# Side-chain changes in a minibinder against a Eubacteriales acetyltransferase

Target, an acetyltransferase from Eubacteriales (possibly a single domain of it): MHVGKGCFINYNCTFLDVSPITLGDEVWIGANVTFATPNHPFLPNERLPKEYPDGYHDLEYSEPIIVNDRCWICSSATICGGVTIGENSIIAAGAVVTEDIPANSIAAGVPAKVLRKIDEDDRMDVWEAYLKNEKPMSIREKRKIEKQL

Starting binder, 66 residues: GRQFDVKASPDRVEFFDKAGNLMATALKVKNRDPDRPAAKITVAQGASITGELLQEAFDIAKEVFR

The predicted pose of the binder on its target:
């Protein structure tokens, strides 16, 4: 396992490091997130325990997980083995990531799908809104409201 | 310096902060490569850790499970 600088990991996260799990720099991980590198063959006759030259055991394989810099993995997400998540991406709460996620993307659901890219229209000016006691709203959300008027 | 107080057995490591709170638990798990011990590390309920602490916990667990 390798973990970059500036990462934060919340409670009840599980790291199954059968193959390497790599977290880049400034990765934020919410609560109850699971990183699951191990897997089993789909056919029961292949995965179930039997006698091999090195003893009696099941079959397992595993694939690494890579989470690139500045990703935010929201609470209750599951990241499967063999997945690379591109930098600056957000994995929504409760998502199950079974395939690579490109950089600068929001992905959600089971299985997780890319909803859209992240860009400057995601700017919310939260500190300004806080000082004014106003609800923070992204540029994208403001434009959506304006088009409906 | 050391960031954890450790309770270890051949297949289990518990990581405590200096106040005695459980921060993480490591369990030894099967790996096909006998020269690469595998671990399941769980951050404790009600705890949060930095990346540096997670890396330290994993390095300690690998040494214990060797």
């Amino acid at each position: 396992m390798h973990v970059g600088k500036g990462c934060f990991i919340n409670y009840n996260c599980t790291f199954l490091d059968v193959s390497p799990i790599t977290l880049g720099d400034e990765v934020w991980i919410g609560a109850n997130v699971t990183f699951a590198t191990p897997n089993h063959p789909f056919l029961p006759n292949e995965r179930l325990p039997k006698e091999y030259p090195d003893g009696y055991h099941d079959l397992e394989y595993s694939e690494p997980i890579i989470v690139n810099d500045r990703c935010w993995i929201c609470s209750s997400a599951t990241i499967c083995g063999g997945v690379t998540i591109g930098e600056n991406s957000i994995i929504a709460a409760g998502a199950v990531v079974t395939e690579d996620i490109p950089a600068n993307s929001i992905a959600a659901g089971v299985p997780a799908k890319v909803l859209r890219k992240i860009d400057e229209d995601d700017r919310m000016d939260v500190w300004e809104a806080y000082l004014k006691n106003e609800k923070p709203m992204s540029i994208r959300e403001k434009r959506k409201i304006e088009k409906q008027l | 310096g050391r960031q954890f107080d450790v309770k270890a057995s051949p297949d289990r490591v518990e990581f405590f902060d200096k106040a005695g709170n459980l921060m993480a638990t490591a369990l030894k798990v099967k790996n096909r490569d006998p020269d690469r011990p595998a671990a399941k590390i769980t951050v404790a309920q009600g705890a949060s850790i930095t990346g540096e602490l997670l890396q330290e916990a994993f390095d300690i667990a690998k040494e214990v499970f060797r």

Binder residues 39 to 49, a strand and the following loop, pair backbone to backbone with target residues 9 to 17. The binder's helix covers target Met1, Val3, Ile9 and Phe15, while a loop spanning binder residues 30 to 38 reaches target Asp17 to Pro20 and Asp58.

All structures and binding outcomes here are model predictions, and experiments could disagree. Each step changes the template, meaning the best binder so far.

## The loop at Asp17 and the pairing strand

Step 1. In the p.Asn31Asp, p.Arg36Lys and p.Ala44Gly variant, the binder's predicted hold on the target is much weaker. Asp31 lacks the hydrogen bond from Asn31 to the target Val18 backbone. Arg36 forms a salt bridge with target Asp17, bonds to the neighboring backbone and lies against Ser19 and Pro20, whereas Lys36 makes no lasting contact, suggesting that charge alone cannot replace the guanidinium group. Position 44 stays peripheral, although binder Gln45 leaves target Tyr11.

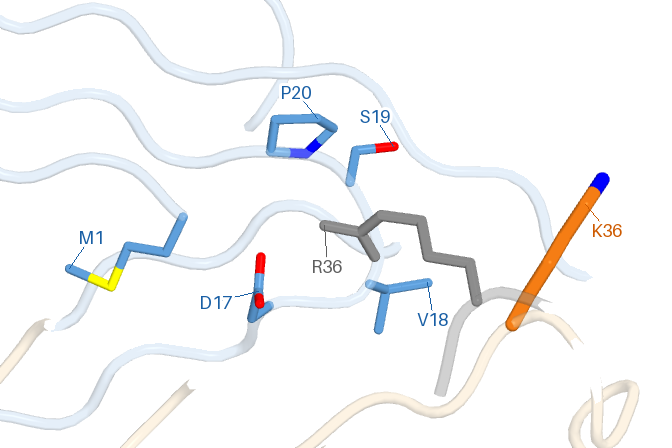
The p.Arg36Lys change near target Asp17 to Pro20, with the old side chain gray, the new one orange and target residues blue. Dashes in these pictures mark polar contacts in a single prediction; the discussion ignores those that don't recur across predictions.

Step 2. Together, p.Val43Leu and p.Phe58Leu are expected to leave the binder holding the target far less tightly. In the template, Val43 rests on target Tyr11 and pairs with the Asn12 and Cys13 backbone, while Phe58 covers target Met1 and Asp17. The variant has no reliable modelled placement, so the two changes cannot be weighed separately.

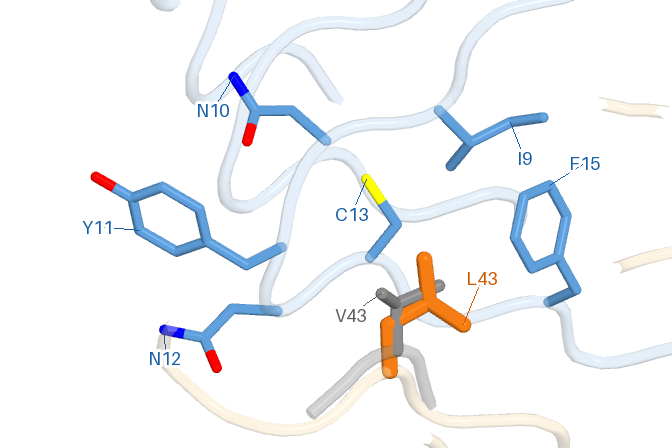
The p.Val43Leu change beside target Ile9 to Cys13 and Phe15.

Step 3. Under p.Lys40Ile and p.Gln55Met, predicted affinity moves downward. Ile40 keeps target Leu16 but loses Thr14, which the longer lysine reaches. Met55 lies against target His2 and Val3, yet has no amide to reproduce the hydrogen bonds from Gln55 to the Met1 and Val3 backbone. Either loss may contribute.

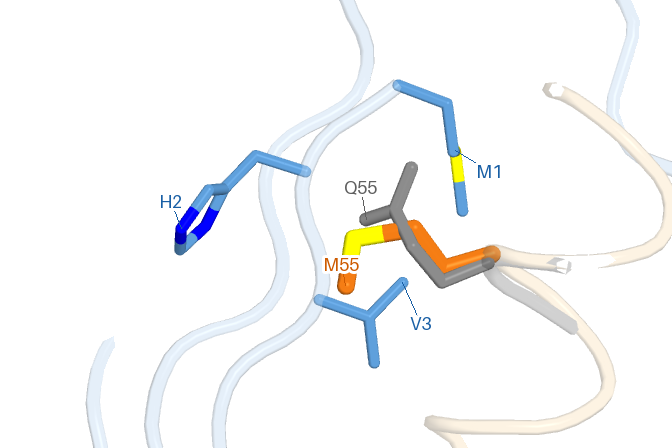
The p.Gln55Met change beside target Met1, His2 and Val3.

Step 4. The binder with p.Ile41Val, p.Ser48Ala and p.Lys62Tyr is predicted to outbind the template. Val41 preserves backbone pairing with target Phe15, and Ala48 still rests on target Phe8. Where Lys62 has no stable partner, Tyr62 lies against target Asp17 and hydrogen-bonds to it and to the Met1 backbone. Binder Val29 also gains target Leu16, and Ala39 bonds further to target Asp17. The tyrosine is a plausible but unisolated source of the gain. All three changes enter the template.

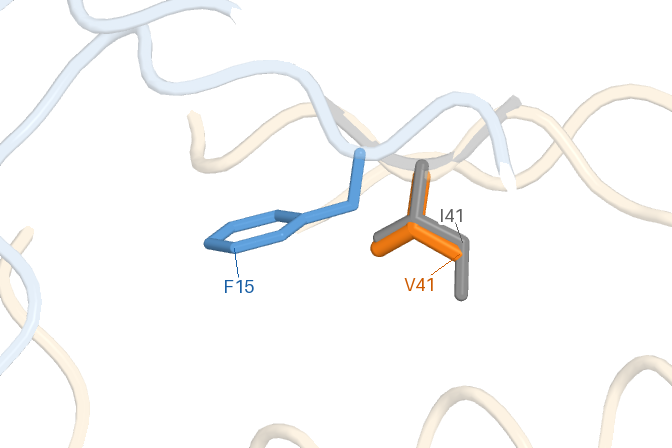
The p.Ile41Val change opposite target Phe15.

Step 5. Consider p.Arg36Val and p.Val43Pro. Relative to the template, computed affinity is greatly lowered, and no dependable complex emerges. Valine cannot supply the polar bonds of Arg36 around target Asp17. Proline lacks a backbone NH, which probably disrupts the pairing of position 43 with target Asn12 and Cys13.

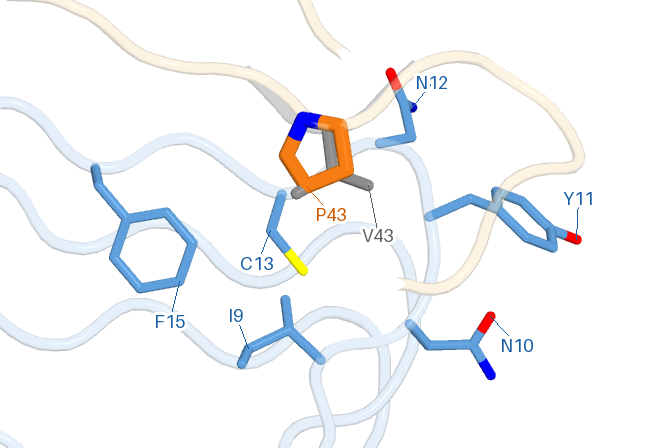
The p.Val43Pro change beside target Tyr11, Asn12 and Cys13.

Step 6. In the p.Arg36Met, p.Val43Leu and p.Gln45His variant, the modelled hold is weaker. Met36 retains none of the arginine's contacts. Leu43 keeps its backbone pairing but turns from target Tyr11 to Ile9 and Cys13, and His45 trades Tyr11 for hydrogen bonds to target Asn12. Binder Ala48 gains target Asn10 and Tyr11, but Ala47 loses its backbone bond to Tyr11. The new contacts apparently fall short of replacing the old.

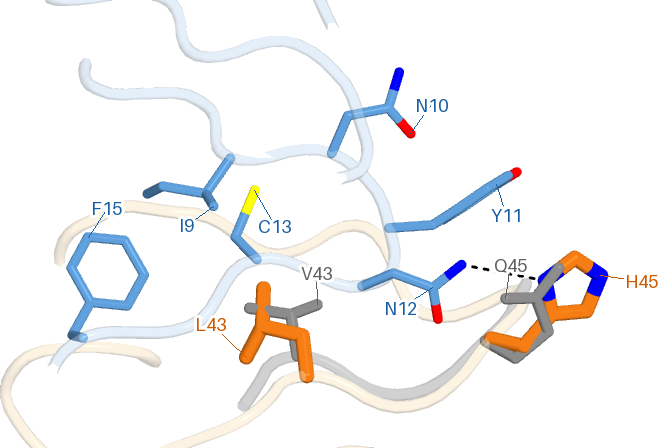
The p.Val43Leu and p.Gln45His changes along target Ile9 to Cys13.

## The Glu60 flank and the helix face

Step 7. The pair p.Val6Thr and p.Arg32His is expected to leave the binder holding the target about as tightly as before. Position 6 has no lasting target contact in either form. Arg32 only grazes target Asp54 and His57, whereas His32 touches and hydrogen-bonds to target Glu60. Binder Arg36 meanwhile loses target Ser19. The added bond brings no evident net benefit, and the template stays.

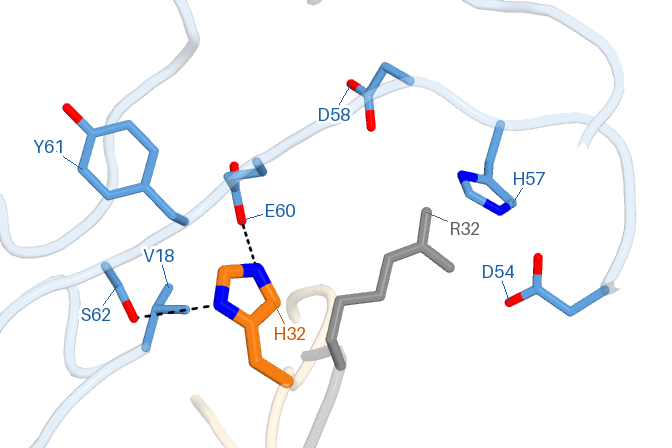
The p.Arg32His change near target Asp54, His57 and Glu60.

Step 8. Under p.Lys40Tyr and p.Leu54Val, predicted affinity drops sharply. Tyr40 exchanges target Thr14 for Val18 while keeping Leu16. Leu54 spans target Met1, Val3, Ile9 and Phe15, but the shorter Val54 reaches only Met1 and Ile9, probably leaving this hydrophobic patch underfilled. Binder Val29, Ala39 and Tyr62 also lose contacts around target Leu16 and Asp17.

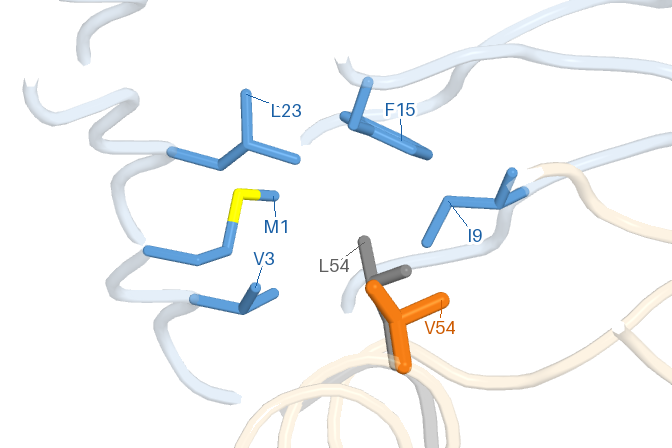
The p.Leu54Val change among target Met1, Val3, Ile9, Phe15 and Leu23.

Step 9. The binder with p.Glu52Leu and p.Phe58Leu is predicted to underperform the template by a wide margin. Glu52 merely brushes target Lys5 and Gly6, so little contact is lost there. Phe58 covers target Met1, Phe15 and Asp17, while Leu58 retains only Met1, suggesting that the ring's breadth matters. Binder Thr42 also loses its hydrogen bond to target Thr14, and contacts of Val29 and Ala39 lapse.

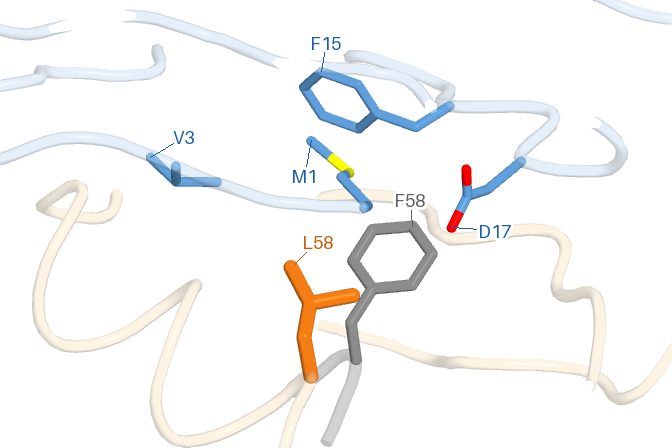
The p.Phe58Leu change beside target Met1, Val3, Phe15 and Asp17.

Step 10. Consider p.Asn31Ser and p.Lys40Gln. Relative to the template, predicted affinity is raised. Gln40, unbranched near the backbone like lysine, keeps both target Thr14 and Leu16 without carrying a charge. Ser31 gives up the bond to the target Val18 backbone, which therefore seems dispensable, and binder Arg32 settles against target Glu60. These contacts do not clearly explain the gain. Both changes carry forward.

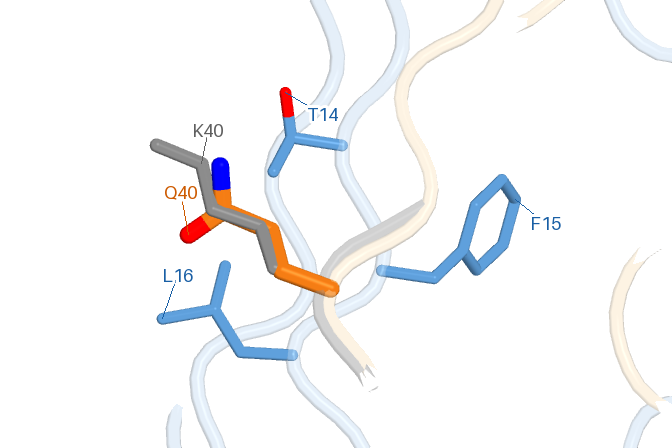
The p.Lys40Gln change opposite target Thr14, Phe15 and Leu16.

## The turn at Tyr11 and the target's N-terminal segment

Step 11. In the p.Val43Leu and p.Ala47Trp variant, the computed hold is much weaker. Leu43 again leaves target Tyr11 for Ile9 and Cys13. Trp47 loses the backbone bond from Ala47 to target Tyr11, and its large ring finds little to touch, although binder Ala48 gains target Asn10. That backbone bond also disappears in step 6, so Leu43 may itself be shifting the turn.

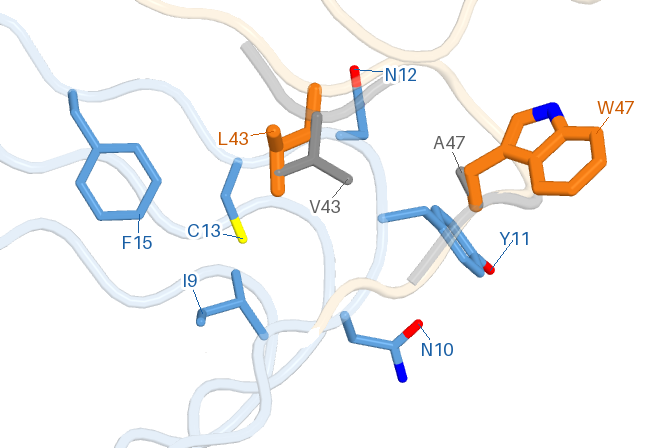
The p.Val43Leu and p.Ala47Trp changes around target Asn10, Tyr11 and Asn12.

Step 12. Together, p.Ala44Lys and p.Gln55Met are expected to leave the binder holding the target far less tightly. Position 44 remains at the fringe of target Tyr11 and Asn12. Met55 keeps contact with target Val3 but again forfeits the backbone hydrogen bonds. Binder Leu54 loses Val3, as in step 3, while Ile49 gains target Ile9. The glutamine amide plausibly anchors the helix to the target's N-terminal segment.

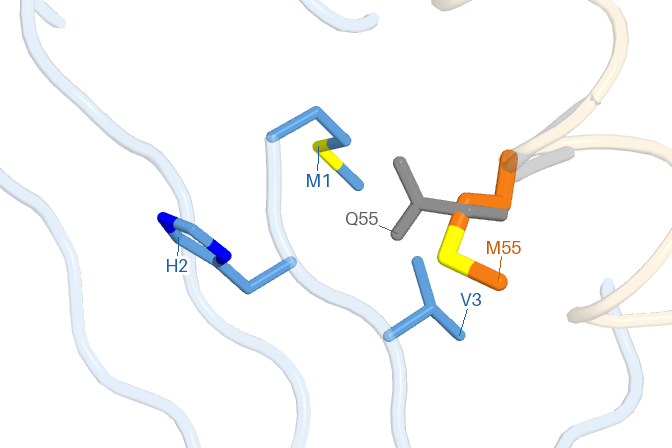
The p.Gln55Met change near target Met1 to Val3.

Step 13. Under p.Ala38Gly, p.Gln55Ser and p.Tyr62Phe, modelled affinity moves downward. Ser55 touches target Val3 but seems too short to bond to the backbone there. Phe62, lacking the hydroxyl, loses the bonds to target Met1 and Asp17 and scarcely meets either. Position 38 stays marginal, yet binder Arg32 releases target Glu60 and Arg36 loses its bond to the target Asp17 backbone. Several polar links thus vanish together.

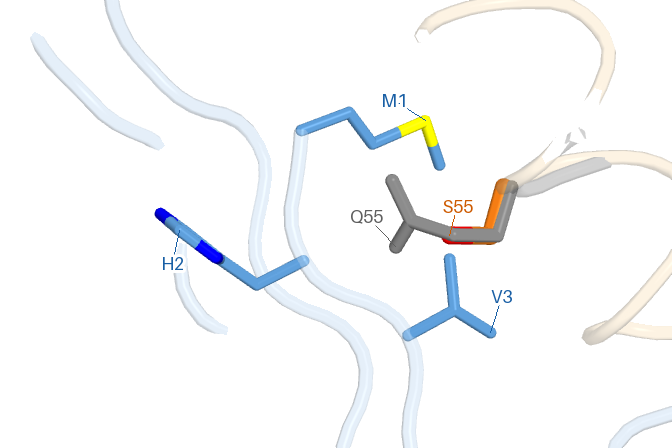
The p.Gln55Ser change beside target Met1, His2 and Val3.

## The surface around Val18

Step 14. The binder with p.Ser9Thr and p.Arg32Leu is predicted to outbind the template. Position 9 has no stable target contact before or after. Arg32 touches target Glu60 and bonds to its backbone, whereas Leu32 nestles among target Val18, Glu60 and Tyr61. Burying this largely nonpolar surface probably outweighs the lost bond, though an indirect effect of Thr9 cannot be excluded. Both changes join the template.

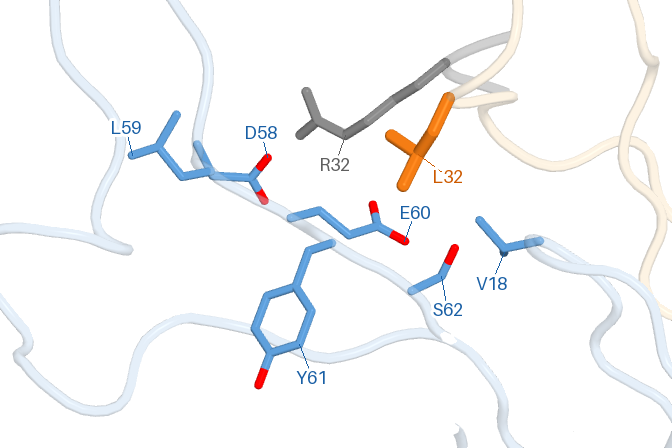
The p.Arg32Leu change among target Val18, Glu60 and Tyr61.

Step 15. Consider p.Ala39Val and p.Gln40His. Relative to the template, predicted affinity is lowered. Val39 keeps backbone pairing with target Asp17 but loses the additional bond that Ala39 makes to it. His40, like isoleucine and tyrosine, holds target Leu16 and misses Thr14. Binder Val29 and Tyr62 pull back from target Leu16 and Asp17, respectively. New contacts from Ala38 to target Val18 and Ala44 to target Asn12 apparently do not compensate.

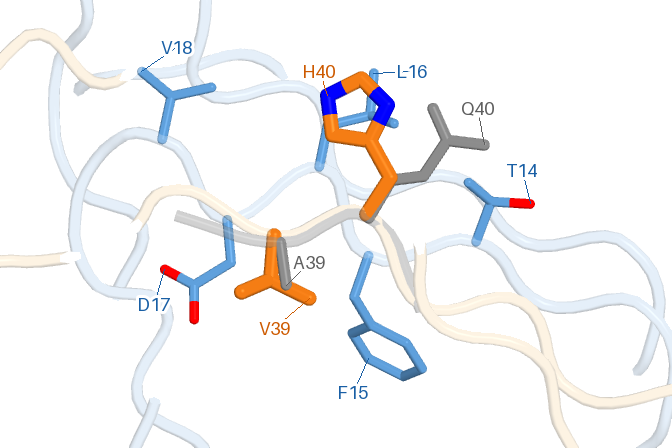
The p.Gln40His and p.Ala39Val changes along target Thr14 to Val18.

## The helix over Ile9 and Cys7

Step 16. In the p.Gly46His and p.Leu54Arg variant, the predicted hold is much weaker, and the binder finds no trustworthy placement. Arg54 would put a long, charged side chain into the hydrophobic patch that Leu54 fills. Gly46 only skims target Tyr11, but its flexibility may help shape the binder's turn, so either change could be responsible.

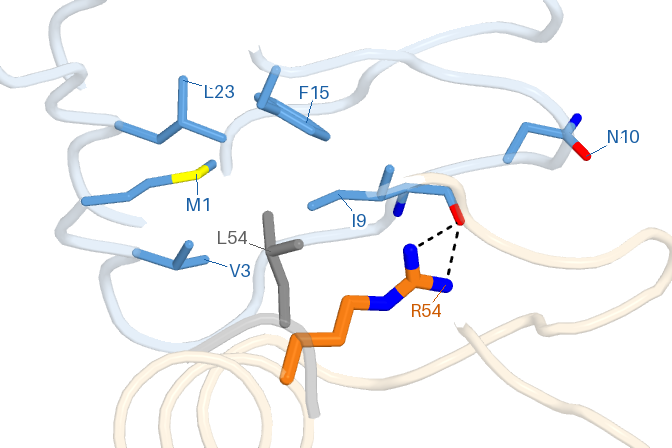
The p.Leu54Arg change among target Met1, Val3, Ile9, Phe15 and Leu23.

Step 17. The pair p.Leu32Gln and p.Leu54Glu is expected to leave the binder holding the target far less tightly. Gln32 abandons target Val18 and Tyr61 and hardly reaches Glu60. Glu54 touches the same target residues as leucine, but burying a carboxylate among them is probably costly. Binder Gln55 also loses side-chain contact with target Val3, while Gln45 gains a bond to target Asn12.

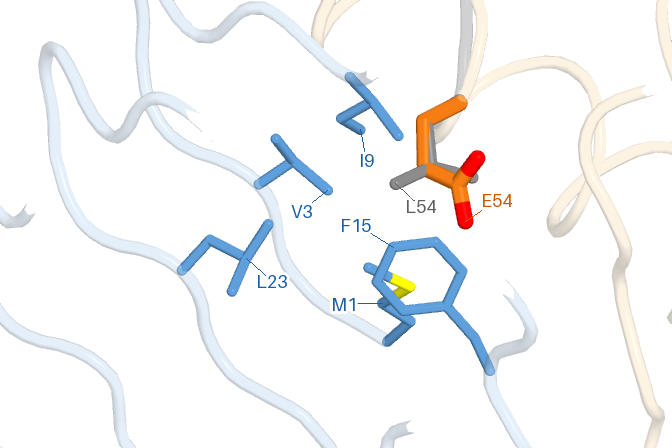
The p.Leu54Glu change against target Met1, Val3, Ile9 and Phe15.

Step 18. Under p.Val41Asn and p.Gly51Trp, computed affinity falls steeply, with no credible complex. Val41 pairs with the target Phe15 backbone, and asparagine is less suited to a β-strand. Gly51 bonds to the target Cys7 backbone, a close approach that likely leaves no room for tryptophan.

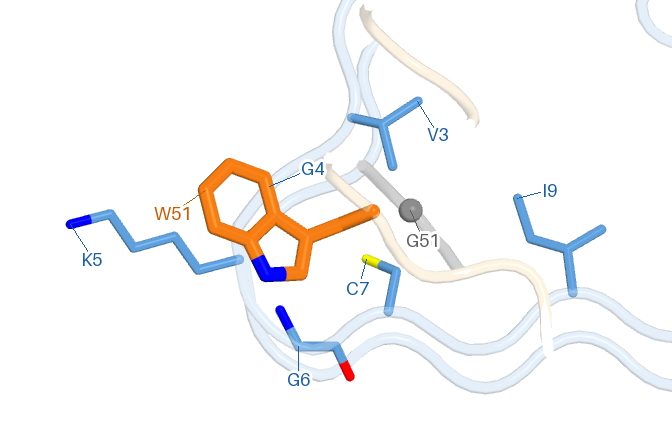
The p.Gly51Trp change beside target Val3 to Cys7 and Ile9.

## What the predictions favor at this site

The best design is the template from step 14, carrying p.Ser9Thr, p.Asn31Ser, p.Arg32Leu, p.Lys40Gln, p.Ile41Val, p.Ser48Ala and p.Lys62Tyr. Its interface is modelled with confidence, and it is predicted to bind far better than the starting binder.

Final binder: GRQFDVKATPDRVEFFDKAGNLMATALKVKSLDPDRPAAQVTVAQGAAITGELLQEAFDIAYEVFR

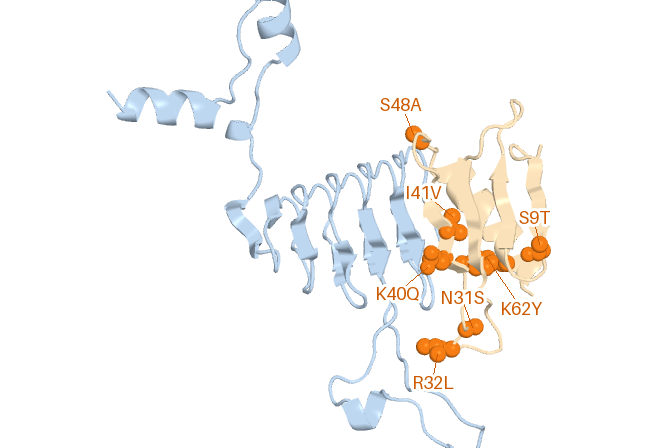
The final complex, with the target pale blue, the binder pale orange and side chains that differ from the start as orange spheres.

Because every step combines changes, preferences at single positions are inferences. The predictions favor unbroken backbone pairing with target Cys7 to Asp17, supported by small residues at binder positions 39, 47 and 51 and valines at 41 and 43. Binder position 40 does best with a slender side chain such as glutamine that spans target Thr14 and Leu16.

Nonpolar contact centers on binder Leu54 and Phe58 over target Met1, Val3, Ile9 and Phe15, and on Leu32 between target Val18 and Tyr61. The favored polar anchors are binder Arg36 at target Asp17, Gln55 at the target's N-terminal backbone, and Tyr62 bridging target Met1 and Asp17. The salt bridge from binder Lys30 to target Asp58 persists but is untested.

The predictions argue against a charged or shorter side chain at binder position 54, a smaller one at 58, leucine or proline at 43, and bulk at 47 or 51. They also disfavor replacements that remove the hydrogen-bonding groups at 36, 55 and 62.